# Shaping an antibody interface against a Thoeris anti-defense protein

How does an antibody grip a surface where flexible, glycine-containing loops and charged side chains lie beside nonpolar strands? Burying the nonpolar parts pays, but every polar group pulled out of water needs a new partner. That is the problem posed by this site on a Thoeris anti-defense 2-like domain-containing protein from Cytobacillus.

Target sequence: MNIQEAAKKAKEQGKHIQRDTDGGWECIKIKPTDSSDRCILVVIDGPKVSKTKPNAQRRGWQPSASDIVANDWIVVD

Starting antibody Fv: VH: EVQLVESGGGLVQPGGSLRLSCAASGLTLSKYAMSWVRQAPGKGLEWVSVFYKRGNTNNADSVKGRFTISRDNSKNTLYLQMNSLRAEDTAVYYCARDYGGLGMDVWGQGTTVTVSS VL: DIQMTQSPSSLSASVGDRVTITCRASQSFEFILNWYQQKPGKAPKLLIYAGDILQSGVPSRFSGSGSGTDFTLTISSLQPEDFAIYYCQEFDLYTKKSTFGPGTKVDIK

Modelled complex:
């Protein structure tokens, strides 16, 4: 689906969006928000960590032009 | 136990070719991105190439058009084909498991490539 | 492409000192930043990934912080085994390329 459809559905369901492709997308997801944090990049897969360490997050994620026109967006938990 | 073993390094003349291998044990290469990183004598680390688990690849500009990364899933082995070698390609070459840019957590011990007349 | 700098290029410190190493990117936040340690004749070892996530088996005296273009590796109390070269590495989600910083050498004083 496109980014508009994915973001809309993810907001309705309290979920995240992700590109269904290589290049790090298999290890991150994006939380669309209406807050001052904007969209939040969330790390979901990486090298082994302490089980008490939370996932890293980065506020203010912005799509590239390629992300905006992409049709490979999916909704993920 | 996870292990990466590089091989295929050696002495080669400028303009020559060499193929490096990285044999994996304790992990299935097709489940991960894999990178080559090199280090010239007395110098820092330089990322060279990546093979993403779905088959897309990317190269550093310094080796673009000369180096080709590939993967043989049946042999659980990563390759780096190096063509048109130059003196500045002289380095220790490491392969590493790469979490799509979120860190390289398993490294081989390296194989040495020397490009000299 | 993103240019990475590290500061300082080298330092001398005593066991027990607090050491701070800075990595600076030429462009902000479209990348993921990792930290590595390398000892002579050895492969690099991942310490911290995604800015502040400590890899399993890495001592808690290592920590990462920072955002945007400026990132910091801190060693709270330097130990004898920490004398090494430290590299930051960025990954750009847009270009799908990586760049290492030039390294910071930490020597015993």
């Amino acid at each position: 689906m496109n980014i508009q459809e994915a973001a809309k559905k993810a907001k309705e369901q309290g979920k995240h969006i992700q590109r269904d492709t290589d290049g790090g997308w298999e290890c991150i997801k994006i939380k669309p928000t209406d807050s001052s944090d904007r969209c939040i990049l969330v790390v979901i897969d990486g090298p082994k960590v302490s089980k008490t360490k939370p996932n890293a997050q980065r506020r203010g994620w912005q799509p590239s032009a390629s992300d905006i026109v992409a049709n490979d967006w999916i909704v993920v938990d | 136990e996870v292990q990466l073993v590089e091989s295929g390094g050696g002495l080669v003349q400028p303009g020559g070719s060499l193929r490096l291998s990285c044999a994996a044990s304790g992990l299935t290469l097709s489940k991960y991105a894999m990178s080559w990183v090199r280090q010239a004598p007395g110098k820092g680390l330089e990322w060279v190439s990546v093979f993403y688990k779905r088959g897309n690849t990317n190269n550093a500009d310094s080796v673009k058009g000369r180096f080709t990364i590939s993967r043989d899933n049946s042999k659980n082995t990563l390759y780096l084909q190096m063509n048109s070698l130059r003196a500045e390609d002289t380095a220790v070459y490491y392969c590493a498991r790469d979490y799509g840019g979120l860190g390289m957590d398993v490294w081989g011990q390296g194989t040495t490539v020397t490009v000299s007349s | 492409d993103i240019q990475m700098t590290q500061s300082p290029s080298s330092l001398s410190a005593s066991v027990g000192d607090r050491v701070t190493i800075t990595c600076r990117a030429s462009q902000s936040f479209e990348f993921i930043l990792n930290w590595y340690q390398q000892k002579p004749g050895k492969a690099p070892k991942l310490l911290i990934y995604a800015g502040d996530i400590l890899q399993s088996g890495v001592p808690s005296r290592f920590s990462g912080s920072g955002s945007g273009t400026d990132f910091t590796l801190t060693i709270s109390s330097l130990q004898p085994e920490d004398f090494a070269i430290y590299y930051c590495q960025e990954f750009d989600l847009y270009t799908k390329k990586s760049t290492f910083g030039p390294g910071t050498k930490v020597d015993i004083k």

Nothing here is measured: all structures and binding effects are computational predictions. Antibody residues are marked heavy or light and numbered sequentially along each chain. Each design is made from, and compared with, the template, meaning the best design so far.

## Design 1: heavy G103Y and light K96L

Heavy G103 in CDR-H3 only grazes target P47, while light K96 in CDR-L3 rests against target G23. The variant is predicted to bind worse and is dropped.

The leucine keeps the G23 contact and the tyrosine brushes target G46, but the antibody shifts. Light Y94 gains a hydrogen bond to the target Q62 backbone, while heavy D105 and light L46 leave target P47 and light Y49 loses its bond to that proline's backbone. The tyrosine may be too bulky here, though either mutation could be responsible.

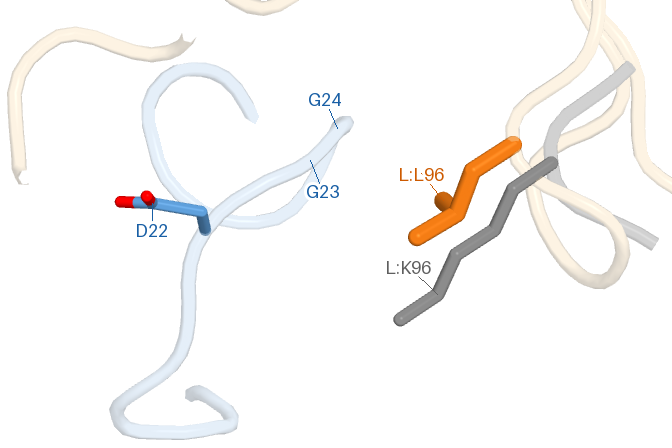
Light K96L near target D22, G23 and G24, with the old side chain in gray, the new one in orange and target residues in blue. These views use one predicted model apiece and draw its polar contacts as dashes; the discussion ignores those that don't recur across predictions.

## Design 2: heavy Y99K and heavy G103E

Both positions lie in CDR-H3, where heavy Y99 covers target D45, G46 and P47 and heavy G103 skims P47. In the model, this variant looks like a worse binder than the template.

The lysine makes only slight contact with target C27 and D45, and the glutamate finds no steady partner. Light F31 gains a backbone hydrogen bond to target R58, but several light-chain contacts with target P47 and K48 disappear. Flexible charged side chains probably replace a broad ring poorly.

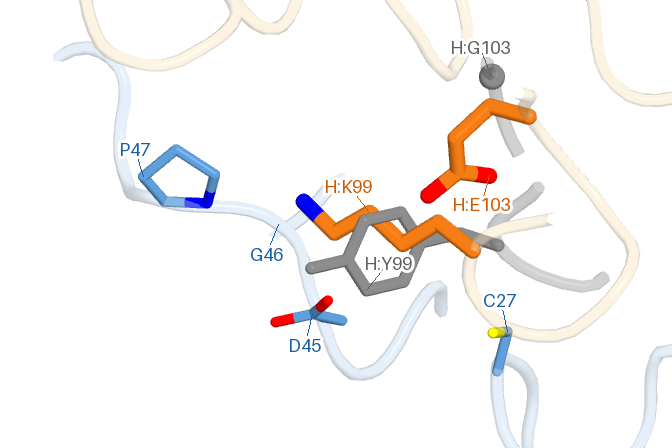
Heavy Y99K and G103E beside target C27, D45, G46 and P47.

## Design 3: heavy Y99H and light D52G

Heavy Y99 lies along target D45 to P47, and light D52 in CDR-L2 just reaches target R58. Predicted binding holds, and the template stays.

Histidine still covers target G46 and P47, although the glycine has no steady contact and light Y49 loses its hydrogen bond. A smaller flat ring seems able to do much of the tyrosine's job.

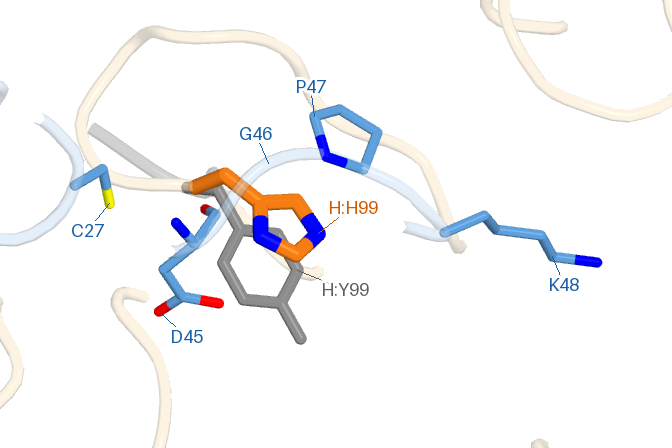
Heavy Y99H with target C27 and D45 through K48.

## Design 4: heavy D105G

Heavy D105, near the end of CDR-H3, sits against target P47. The variant shows reduced predicted binding.

Glycine loses that contact, and a new salt bridge from heavy R54 to target D22 does not compensate. The aspartate likely helps enclose the proline, and may also steady its own loop.

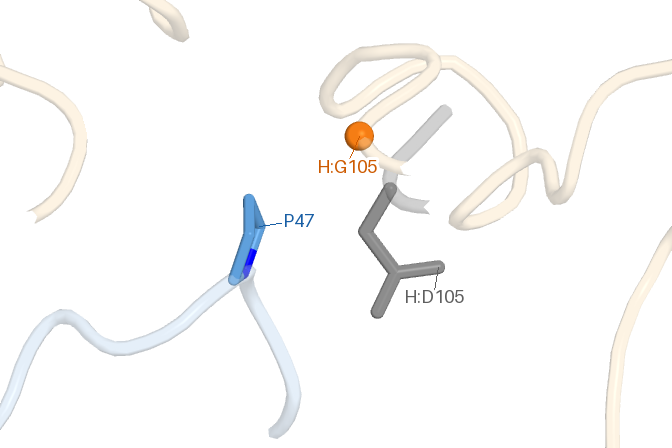
Heavy D105G next to target P47.

## Design 5: light F29P and light G51S

Light F29 in CDR-L1 has no steady target contact, and light G51 in CDR-L2 grazes target R58. The prediction is no gain and no loss, so neither mutation is kept.

Proline and serine remain just as peripheral, which probably explains the tolerance. Heavy R54 gains a salt bridge to target D22 and light K96 a hydrogen bond to the target G23 backbone, without evident benefit.

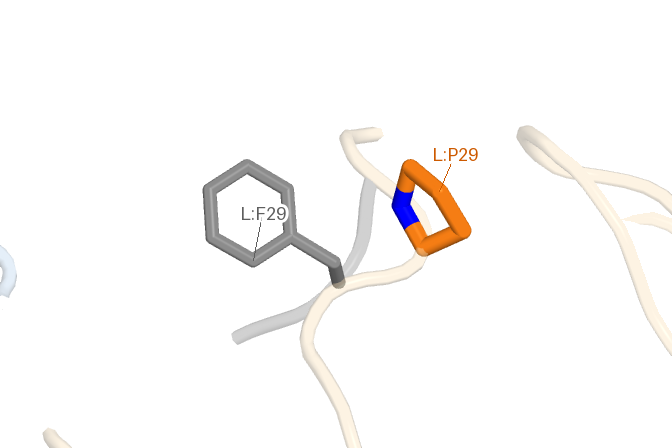
Light F29P, with the old binder laid onto the new pose and no target residue close enough to draw.

## Design 6: light Y49M and light A50W

Framework residue light Y49 touches target G46, P47 and V49 and hydrogen-bonds to the P47 backbone. Light A50 makes a backbone hydrogen bond to target R58. As modelled, the variant looks like neither a better nor a worse binder, and the template stands.

Tryptophan keeps the R58 bond and spreads over target I28, L41, V43 and R58. Methionine retains only contact with P47, which light Q55 now also touches. A gain at one position may be cancelling a loss at the other.

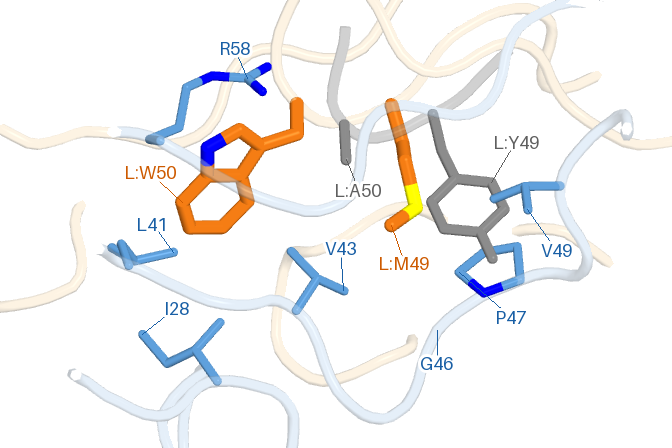
Light A50W and Y49M among target I28, L41, V43, G46, P47, V49 and R58.

## Design 7: heavy Y99E

Here only heavy Y99, the ring over target D45, G46 and P47, is replaced. Predicted binding worsens.

The glutamate contacts target K48 instead, and the antibody shifts. Heavy L102 and light Y49 also engage K48, while the hold on P47 loosens. This single mutation isolates position 99: losing the ring, and perhaps placing an acid near target D45, seems to unseat the loop.

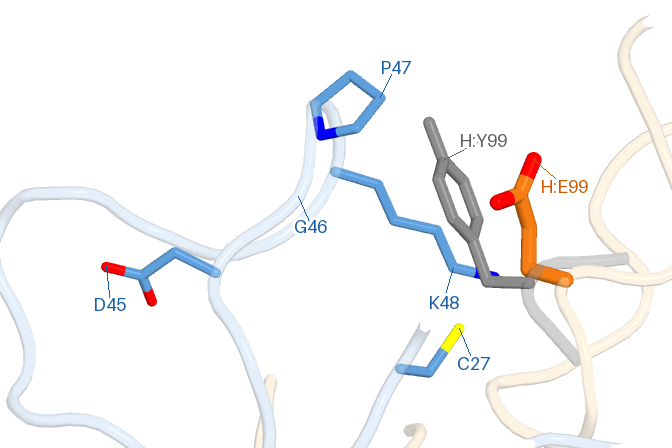
Heavy Y99E alongside target C27 and D45 through K48.

## Design 8: light A50Q and light I53Q

In CDR-L2, light A50 bonds through its backbone to target R58, and light I53 leans on target V49 and A56. The variant shows weaker binding in the prediction.

Light Q50 reaches target V43 and A56 without the R58 bond, and light Q53 has no steady contact. The antibody moves, gaining CDR-H2 bonds to target T21 and D22 but losing light-chain contacts at P47 and K48. Two polar amides may suit this largely nonpolar surface poorly.

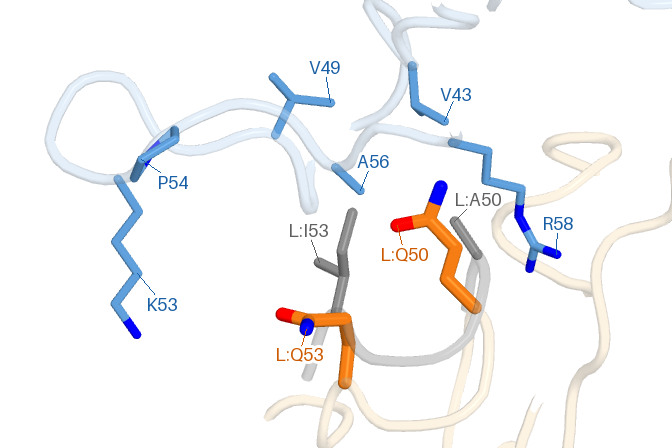
Light A50Q and I53Q with target V43, V49, K53, P54, A56 and R58.

## Design 9: heavy R54A and heavy L102I

Heavy R54 in CDR-H2 forms a salt bridge with target D20, bonds to its backbone and lies against T21 and D22. Heavy L102 touches target C27. The variant is dropped as a predicted worse binder.

Alanine only skims target T21 and G23, and isoleucine contacts V43 instead. Neighbours rearrange, gaining contacts at target G24 and E26 and losing others at D22 and G23. Removing a positive charge from an acidic loop is the likelier cost, though it is not tested alone.

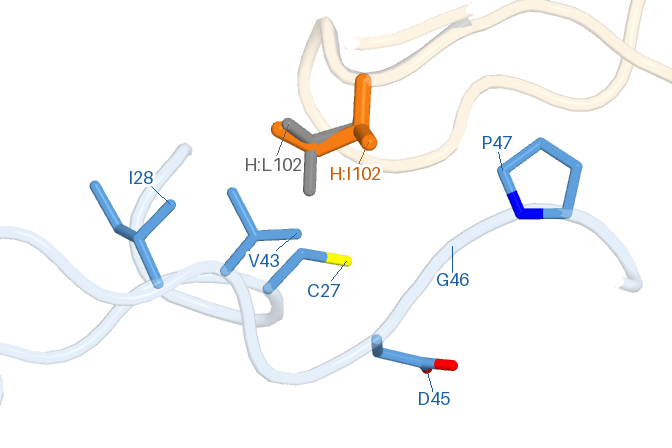
Heavy L102I near target C27, I28, V43, D45, G46 and P47.

## Design 10: light I53N and light Y94L

Light I53 contacts target V49 and A56, and light Y94 in CDR-L3 rests on target S64. The modelled variant looks no better and no worse than the template, which is retained.

Both replacements only brush their old partners. These contacts therefore seem modest in value, and light position 53 can accept a polar residue.

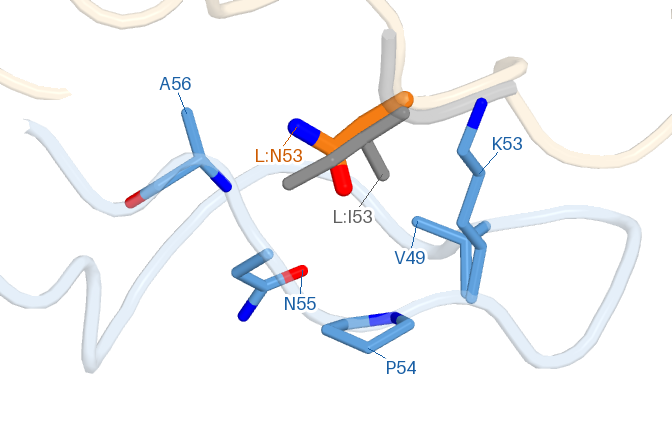
Light I53N beside target V49 and K53 through A56.

## Design 11: heavy K53H and heavy Y99I

Heavy K53 in CDR-H2 lies against target E26, and heavy Y99 spans target D45 to P47. Predicted binding worsens sharply.

The antibody cannot be placed reliably, so there are no new contacts to interpret. Losing both a charge near an acid and a flat ring could plausibly weaken two parts of the interface at once.

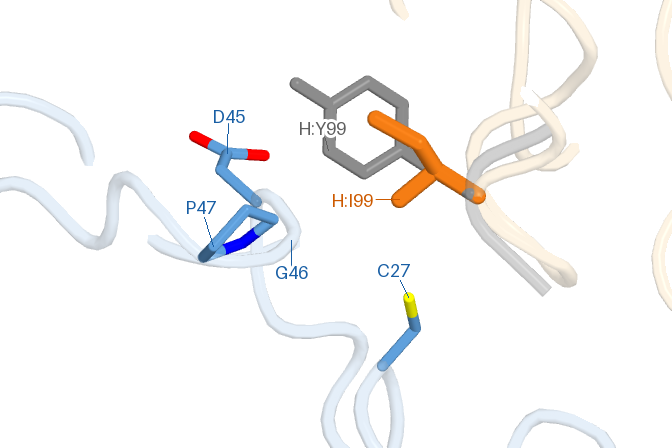
Heavy Y99I with target C27, D45, G46 and P47.

## Design 12: light E30F and light Y94D

Light E30 in CDR-L1 has no steady target contact, and light Y94 touches target S64. The variant shows improved predicted binding and becomes the template.

Phenylalanine settles against target L41, R58, G60 and W61. Aspartate hydrogen-bonds to S64, although it sits near the like charge of target D67. Light K96 gains a bond to the target G23 backbone, while light S56 stops leaning on target K48. The newly covered patch is an appealing explanation, but the two mutations share the credit.

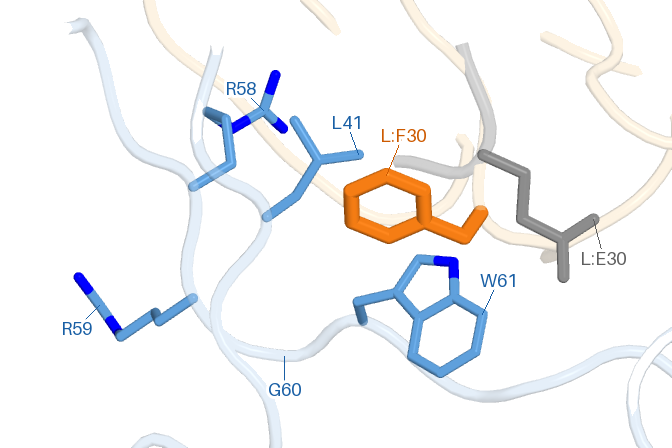
Light E30F against target L41, R58, R59, G60 and W61.

## Design 13: heavy A33G and heavy N56S

Heavy A33 in CDR-H1 makes no steady target contact. Heavy N56 in this template touches and hydrogen-bonds to target D22. The variant is predicted to bind better, and both mutations are kept.

Glycine remains out of contact. Serine preserves the D22 interactions and adds a backbone hydrogen bond, as does neighbouring heavy G55. Heavy R54 switches its hydrogen bond from the backbone of target D20 to that of T21. The smaller residues may let CDR-H2 close around the aspartate.

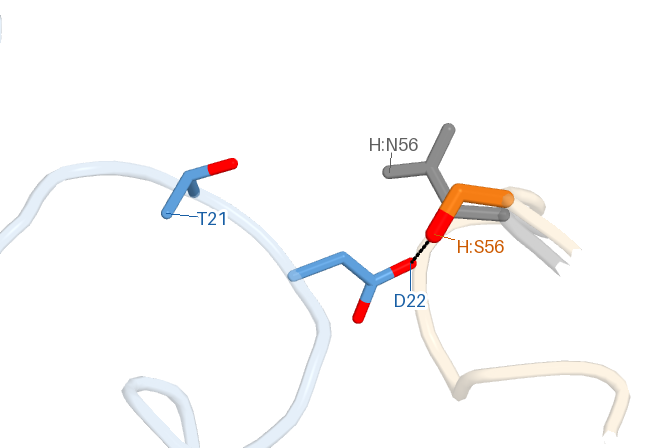
Heavy N56S next to target T21 and D22.

## Design 14: heavy Y99N and heavy L102F

Heavy Y99 still covers target D45 to P47, and heavy L102 now touches target C27 and V43. Computationally, the variant looks like a worse binder than the template.

Asparagine reaches only P47, and phenylalanine contacts target I28 instead. The pair probably fits less snugly, and again a design without a ring at heavy 99 falls behind.

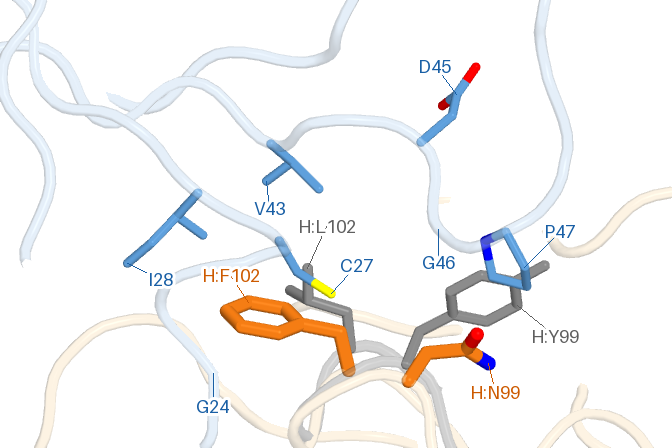
Heavy L102F and Y99N amid target G24, C27, I28, V43, D45, G46 and P47.

## Design 15: light F31I

Light F31 in CDR-L1 lies against target R58. Predicted binding improves, and this variant becomes the template.

Light I31 makes a backbone hydrogen bond to R58, while light A50 loses its own, and light F91 gains contact with target G24. The smaller, branched side chain may seat the loop better, although this exchange of bonds does not by itself explain the gain.

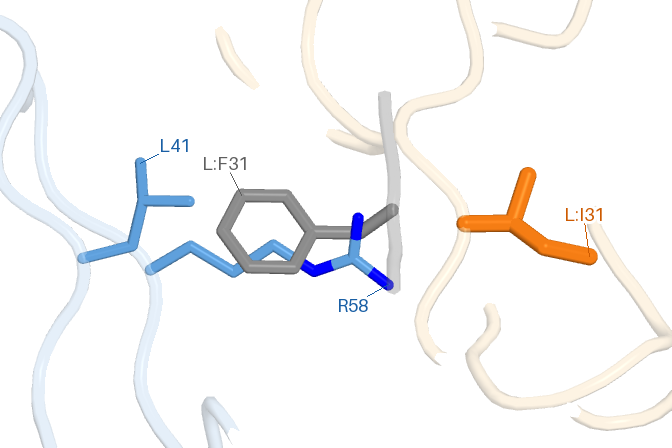
Light F31I near target L41 and R58.

## The resulting antibody

Design 15 is the best overall, carrying heavy A33G and N56S with light E30F, F31I and Y94D. It has a confidently modelled interface and is predicted to bind far better than the starting antibody.

Final sequence: VH: EVQLVESGGGLVQPGGSLRLSCAASGLTLSKYGMSWVRQAPGKGLEWVSVFYKRGSTNNADSVKGRFTISRDNSKNTLYLQMNSLRAEDTAVYYCARDYGGLGMDVWGQGTTVTVSS VL: DIQMTQSPSSLSASVGDRVTITCRASQSFFIILNWYQQKPGKAPKLLIYAGDILQSGVPSRFSGSGSGTDFTLTISSLQPEDFAIYYCQEFDLDTKKSTFGPGTKVDIK

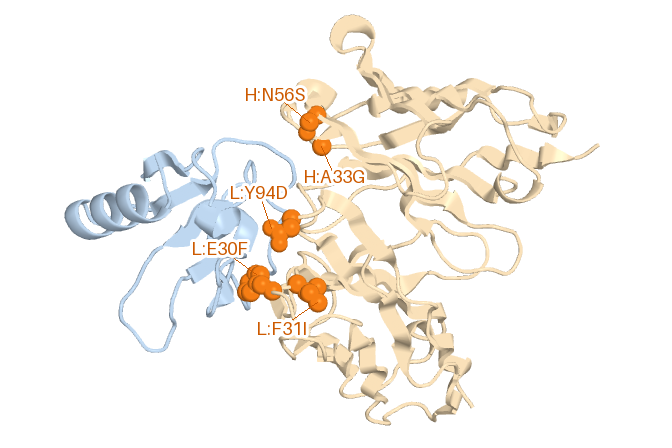
The whole final complex, with the target in pale blue, the binder in pale orange and side chains that differ from the start as orange spheres.

## What this target wants from a binder

At the target's D45 to P47 loop, the predictions favor a flat aromatic ring at heavy 99, with heavy D105, light L46 and light Y49 completing the enclosure of P47. Heavy L102 covers nearby target C27, I28 and V43.

At the acidic loop, they favor heavy R54 paired with target D20 and a small hydrogen-bonding residue at heavy 56 for target D22, found together with heavy G33. Heavy K53 ends up bridging to target D45.

Around target L41, R58 and W61, they favor an aromatic residue at light 30 and a compact hydrophobic one at light 31. The accompanying light D94 bonds to target S64, though its separate value is unknown.

The predictions argue against non-aromatic residues at heavy 99 and glycine at heavy 105. More tentatively, since these come only in pairs, avoid large side chains at heavy 103, phenylalanine at heavy 102, glutamines at both light 50 and 53, and removal of the positive charges at heavy 53 and 54.